Client: The target is an archaeal triosephosphate isomerase: MIGKREMALILLNLKAYEQGIGEKAETLASIAGELAKSSGVRIVISPQATDIAAVSKIVETFAQHVDSAPLGAQTGSILPESAKAAGATGSLLNHAERQISDDDIKTGVARLKALEMESMVCASTPELAAKYAEYGPTYIAIEPPELIGSGVSVSTANPDIVTESIEKVKAVNPSVKVVCGAGISSGEDLRKAIELGSEGALAASAFVKADDPKAVLEDLVGGLK

The starting minibinder is: LERQLKRLQREKVRYERQLRKLFKQRSKVRKRMKALAERYKRSKSKGEKRRLRRALRKAGRRKKKLTRKIKKVMRKAQRTKKKIRRVERKIARQ

Predicted structure:
Amino acid sequence: MIGKREMALILLNLKAYEQGIGEKAETLASIAGELAKSSGVRIVISPQATDIAAVSKIVETFAQHVDSAPLGAQTGSILPESAKAAGATGSLLNHAERQISDDDIKTGVARLKALEMESMVCASTPELAAKYAEYGPTYIAIEPPELIGSGVSVSTANPDIVTESIEKVKAVNPSVKVVCGAGISSGEDLRKAIELGSEGALAASAFVKADDPKAVLEDLVGGLK
Amino acid sequence: LERQLKRLQREKVRYERQLRKLFKQRSKVRKRMKALAERYKRSKSKGEKRRLRRALRKAGRRKKKLTRKIKKVMRKAQRTKKKIRRVERKIARQ
């Protein structure tokens, strides 16, 4: 039965790891693109901004962040318009490693939507998830700080934060999808997240820094089937 | 090696169970602190405000203690996961 699980998203955030820059990002993208085609699972990569153009030719690509700055004299900005031009179909916002103000979250969600791009807003608590749901992002990723980068999955260590976040988000805006954004490293972790009602997962070092990234991603995809 | 892997897997499950219990306890404390803070904001009694402030400090200390316990168990879980990966690599090389 692939209906509900087929709709789930796996987002692979390359962050700034050496293993996910330049040609290495393209290698990871090829792995993800092949598996997305063969499995039918939606797999998205968020590479360094300078790699978006190359990666987006291979697999569906999000920016890791976009700024609220307008077009114009904004040296050093990563604009939604620039990410789109490079081939990104969406962006993360407010990741724990690059947090922005509530106003900038609201603006970023609106600007991405105006460009027909998706947004994934990171939230550390169910209360913040509910607040950000008011802005109408495509996704909210639940990222409890203690679990980020830990290898200990939110779906096993703190399942209540997942279910509470989903309840609060859906009560505010039922169109917003909720994903697990911390510690997902295996198909078992992902399967448990889906059973709790998650609509996908965000993974990073478990894939990017793996000895065998293909095997890790195959395992993650297996958790959806 | 197979026996060692099974032992480590059981250890991992025990830490995950401990974390679930601790996170649940901390969530209850956070919800109680929110309720106390709301009552403090609405109170017009100096005596009640003093009692509520004391209760908030006590709950805050408990929240900190639970956070420290969570971090300690997280470190143990991470170490166990590293040991599991090491044993799995040894098994794969046989």

Consultant: All the structures here are computer models, and every effect on binding is predicted from them rather than measured.

Client: What happens with leucine in place of Glu16, on the binder's first helix?

Consultant: Predicted binding is weaker. The glutamate only grazes the target's Thr156 and Ala157, whereas leucine settles against both. The closer fit does not explain the result, though one possibility is that this spot at the rim of the interface suits a polar side chain better than a greasy one. The starting design remains the template, the sequence on which the next mutant is built.

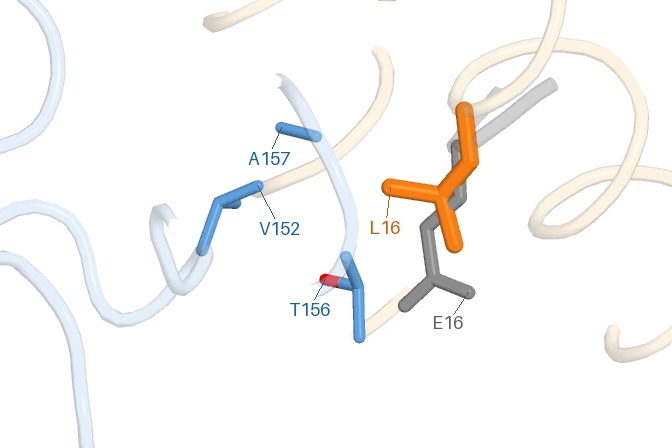
Leucine in place of binder Glu16, near target Val152, Thr156 and Ala157, with the old side chain in gray, the new one in orange and target residues in blue. The close-ups each come from a single predicted structure, whose polar contacts are dashed; some don't hold up in repeat predictions, and the text doesn't count them.

Client: And arginine in place of Glu16?

Consultant: That mutant is predicted to bind much more weakly. The glutamate's light contact with target Thr156 and Ala157 gives way to a complex that cannot be modelled reliably, so there are no new contacts to interpret. Arginine is longer and reverses the charge, and either change could be responsible. Glu16 stays.

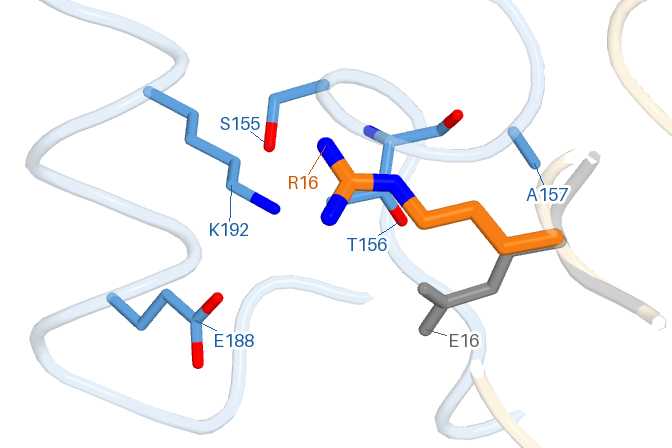
Arginine in place of binder Glu16, with the mutant laid onto the template's pose near target Ser155, Thr156, Ala157, Glu188 and Lys192.

Client: What about histidine in place of Arg85, on the binder's second helix?

Consultant: Predicted binding is essentially unchanged. Neither side chain keeps up any contact with the target, which is probably why a long, positive residue can be swapped for a mostly neutral ring with so little effect. The template keeps its arginine.

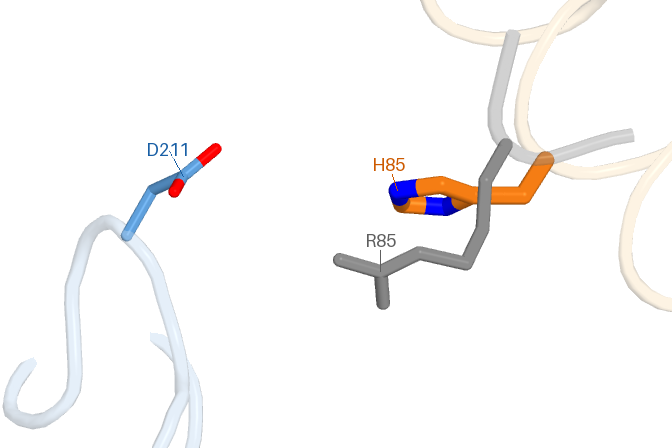
Histidine in place of binder Arg85, shown with target Asp211.

Client: How does leucine in place of Lys34, on the first helix, fare?

Consultant: Predicted binding is stronger. The lysine has no lasting contact with the target, but leucine rests against the target's Glu127. Although lysine might seem the natural partner, a glutamate also has a short hydrocarbon stem, and leucine may be making use of that nonpolar surface. Leucine also favors helices, which could help. This mutant becomes the template.

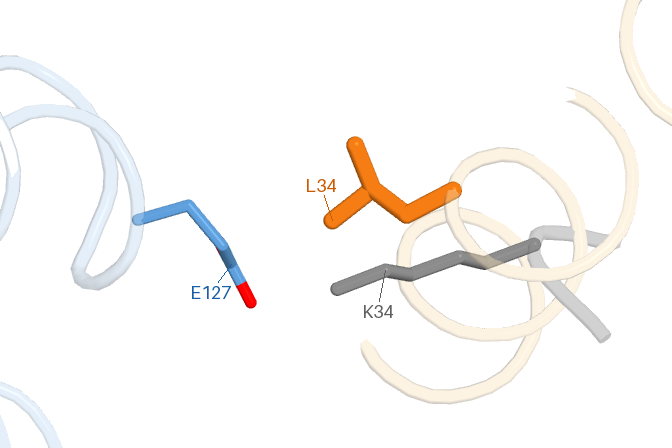
Leucine in place of binder Lys34, beside target Glu127.

Client: One turn back along that helix, what does glutamate in place of Lys31 do?

Consultant: It makes predicted binding weaker. The binder's Lys31 forms a salt bridge, a close pairing of opposite charges, with the target's Glu164. The mutation removes that pairing and leaves two negative groups near each other, so an attraction has probably turned into a repulsion. Lys31 is retained.

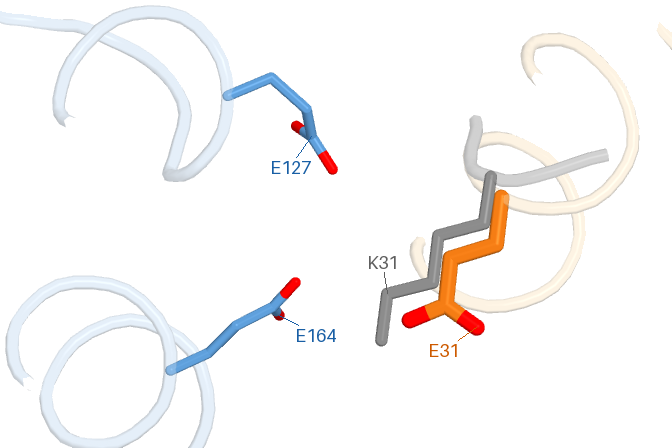
Glutamate in place of binder Lys31, with target Glu127 and Glu164.

Client: Suppose the binder has proline in place of Arg26.

Consultant: Predicted binding is far weaker. Arg26 makes a salt bridge with the target's Glu146, while the mutant's position on the target is uncertain. Proline has no charge to offer, and it lacks the backbone amide hydrogen that helps hold a helix together. Both the lost pairing and a distorted first helix are plausible causes, and this mutant cannot separate them. It is set aside.

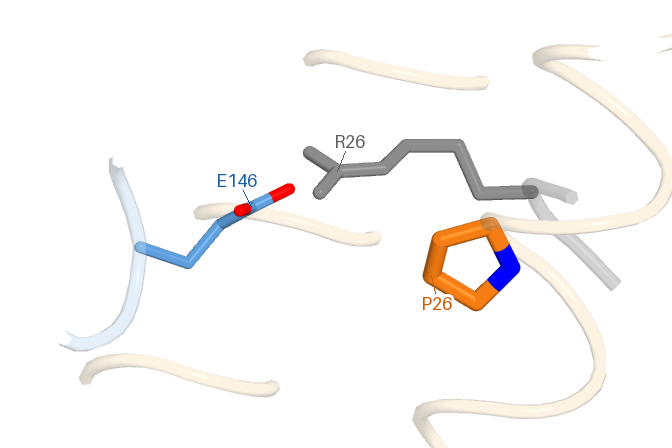
Proline in place of binder Arg26, near target Glu146.

Client: What comes of phenylalanine in place of Leu34?

Consultant: The predicted binding stays about level. Like leucine, the ring lies against the target's Glu127. Nearby, the binder's Arg30 gains contact with target Pro126 and a salt bridge with target Glu164, yet these bring no net benefit. Position 34 seems to accept either hydrophobic side chain, and the template continues with leucine.

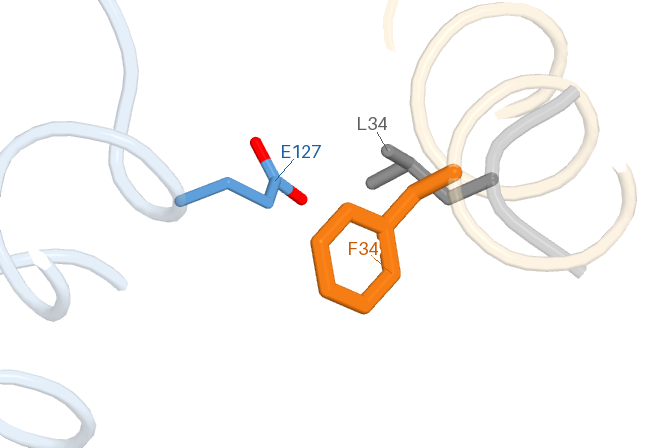
Phenylalanine in place of binder Leu34, beside target Glu127.

Client: And leucine in place of Phe23, also on the first helix?

Consultant: Much weaker binding is predicted. In the template, the phenylalanine nestles against the target's Leu147, Ala157 and Asn158. With leucine, no trustworthy arrangement of the complex emerges. Leucine is hydrophobic too, so my inference is that this patch needs the reach or the flat shape of the ring. Phe23 stays.

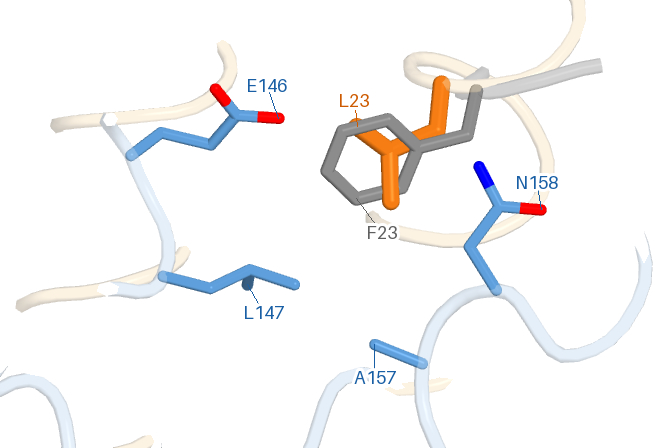
Leucine in place of binder Phe23, with target Glu146, Leu147, Ala157 and Asn158.

Client: On the second helix, what is the effect of valine in place of Met74?

Consultant: Predicted binding is much stronger. Methionine presses against the target's Leu147 and Val152, whereas valine just brushes those two, along with target Glu146 and Ser150. Such light contacts do not by themselves account for so large a gain. Perhaps a compact nonpolar group lets the helix sit more comfortably here than a long, flexible one does. Val74 joins Leu34 in the template.

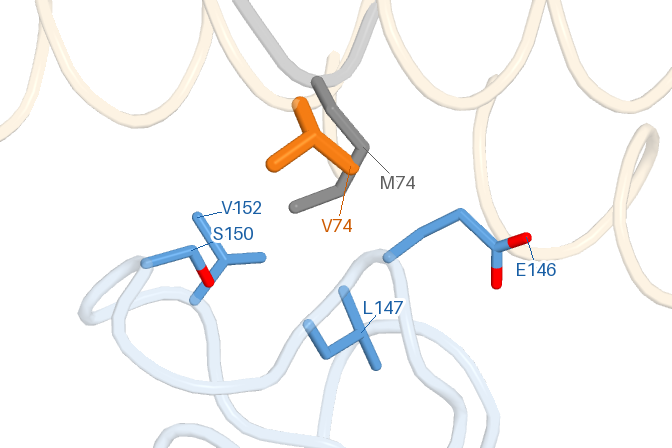
Valine in place of binder Met74, among target Glu146, Leu147, Ser150 and Val152.

Client: What does this template make of glutamine in place of Glu16?

Consultant: There is no real change in predicted binding. Both side chains skim the target's Thr156. Glutamine keeps the size and polarity of glutamate without its charge, so the negative charge appears dispensable. Together with the leucine and arginine mutants, this suggests a preference for a medium-sized polar residue that is not positive. The template keeps Glu16.

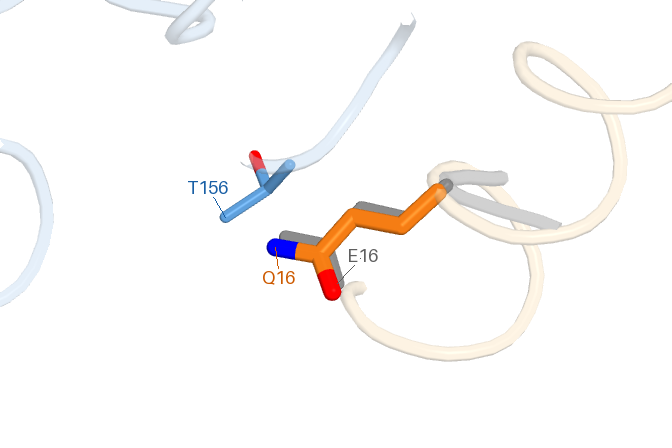
Glutamine in place of binder Glu16, next to target Thr156.

Client: With Val74 now present, what about leucine in place of Phe23?

Consultant: Once again, predicted binding is far weaker. This time the contacts can be compared: leucine still meets the target's Asn158 but loses the ring's hold on Leu147 and Ala157. The binder's Arg20 also loses both its packing against target Ala157 and the hydrogen bond between their backbones. The ring therefore seems to seat a whole stretch of the first helix, and it is kept.

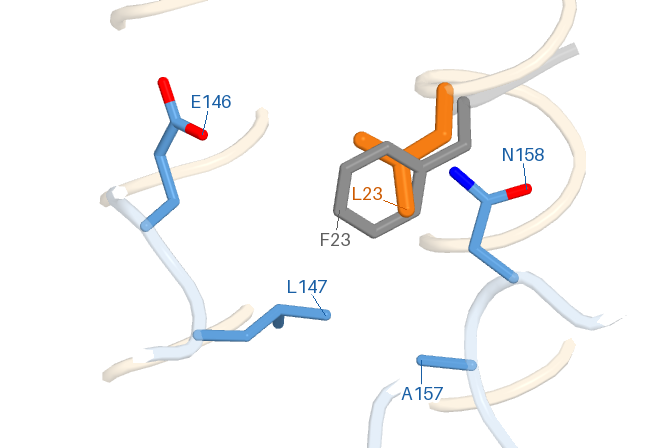
Leucine in place of binder Phe23 in the Val74 template, with target Glu146, Leu147, Ala157 and Asn158.

Client: How about lysine in place of Arg75, on the second helix?

Consultant: Binding is predicted to be about the same. Although this position is next to Val74 in sequence, neighbors in a helix point in different directions, and neither arginine nor lysine engages the target consistently. The positive charge is preserved as well. The mutation is not carried forward.

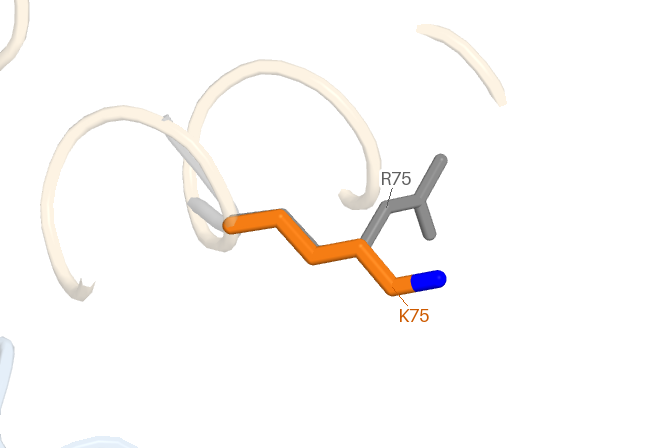
Lysine in place of binder Arg75, with no target residue near enough to be drawn.

Client: What happens with asparagine in place of Lys31?

Consultant: The mutant has weaker predicted binding. The short, neutral asparagine gives up the salt bridge to target Glu164 and finds no stable partner. Elsewhere, binder Arg30 shifts its packing from target Thr125 to Glu127, and binder Gln78 loses its hydrogen bond to the backbone of target Ser150. Since neutral and negative replacements both fall short, the lysine's attraction probably matters in itself, beyond simply avoiding repulsion. Lys31 remains.

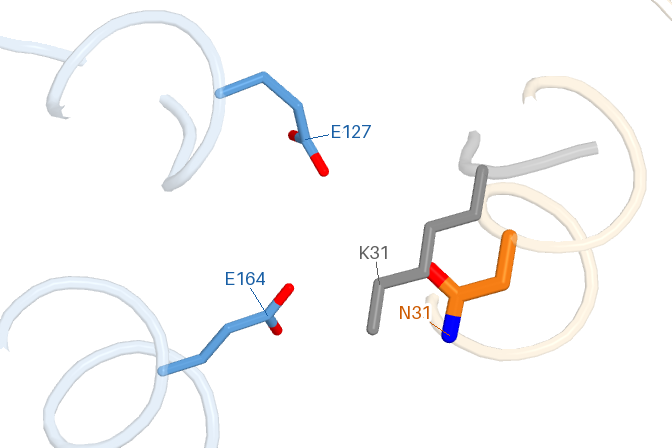
Asparagine in place of binder Lys31, with target Glu127 and Glu164.

Client: And serine in place of Val74?

Consultant: Predicted binding becomes much weaker. Serine trades the valine's light contacts with target Glu146, Leu147, Ser150 and Val152 for a hydrogen bond to the backbone of Glu146. Binder Gln78 loses its bond to the backbone of target Ser150, while binder Arg30 leaves target Thr125 for Pro126 and Glu127 and gains a salt bridge to Glu164.

Smallness alone, then, does not explain valine's advantage over methionine. Beside the target's leucine and valine, the position seems to need a side chain that is both compact and nonpolar, and a new hydrogen bond may not repay the cost of taking a hydroxyl out of water. Val74 stays.

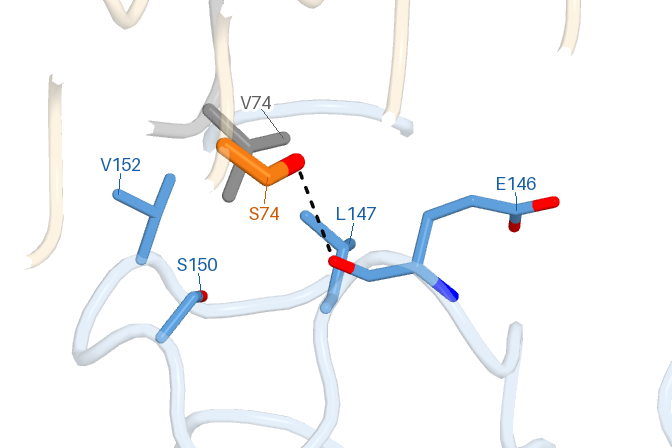
Serine in place of binder Val74, among target Glu146, Leu147, Ser150 and Val152.

Client: A turn further along the second helix, what does leucine in place of Ala77 do?

Consultant: It leaves predicted binding much as it is. Alanine only just reaches Val152, in a loop of the target, and leucine makes fuller contact with it. There is apparently room for the larger group but no clear reward for filling it, so the template retains alanine.

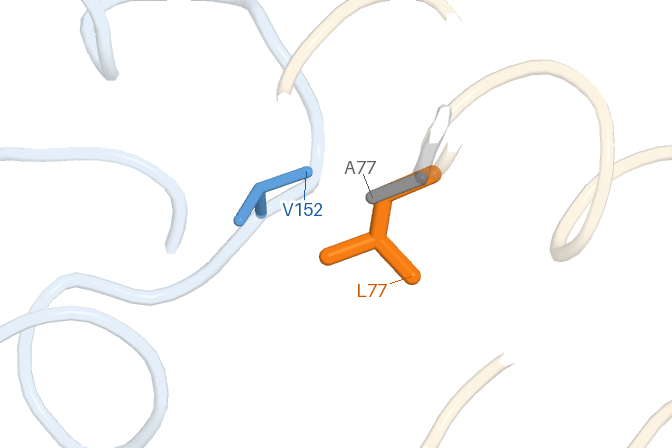
Leucine in place of binder Ala77, beside target Val152.

Client: What about methionine in place of Ile70, on the same helix?

Consultant: Weaker binding is predicted. Both side chains lie against the target's Glu146, but in the mutant the binder's neighboring Lys71 no longer does. The stiffer, branched isoleucine may hold this part of the interface in a way that flexible methionine does not. Ile70 is kept.

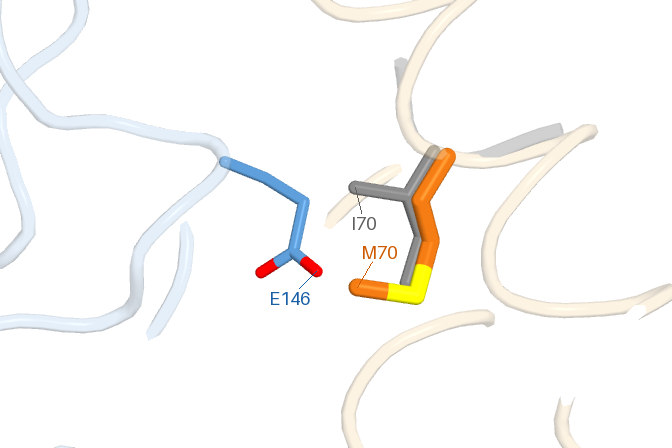
Methionine in place of binder Ile70, next to target Glu146.

Client: Which design comes out best overall?

Consultant: The one with leucine in place of Lys34 and valine in place of Met74. Its predicted binding is much stronger than that of the starting design, and its interface is modelled with confidence.

Its sequence is: LERQLKRLQREKVRYERQLRKLFKQRSKVRKRMLALAERYKRSKSKGEKRRLRRALRKAGRRKKKLTRKIKKVVRKAQRTKKKIRRVERKIARQ

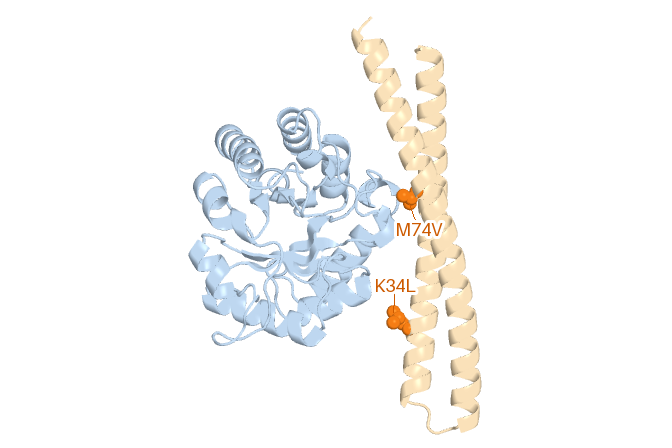
The whole final complex, with the target in pale blue, the binder in pale orange and the changed side chains, Leu34 and Val74, as orange spheres.

Client: So what does this target want from a binder?

Consultant: The predictions favor an aromatic anchor with positive charges around it. On the first helix, Phe23 sits against target Leu147, Ala157 and Asn158, supported by binder Leu19 and by Arg20, which hydrogen-bonds to the target backbone at Thr156 and Ala157. Binder Lys24, Arg26, Arg30 and Lys31 pair with target Asp160, Glu146, Glu127 and Glu164, respectively, and the evidence for needing a positive charge is clearest at 31. Position 34 does better with leucine or phenylalanine than with lysine.

On the second helix, the predictions favor branched nonpolar residues, isoleucine at 70 and especially valine at 74. Binder Gln78 and Lys81 hydrogen-bond to the target backbone at Ser150 and Gly151, and Lys81 also reaches target Ser185 and Asp189, though no mutant tests either position.

For stronger predicted binding, avoid leucine or arginine at binder position 16, leucine at 23, proline at 26, loss of the positive charge at 31, methionine at 70, and methionine or serine at 74.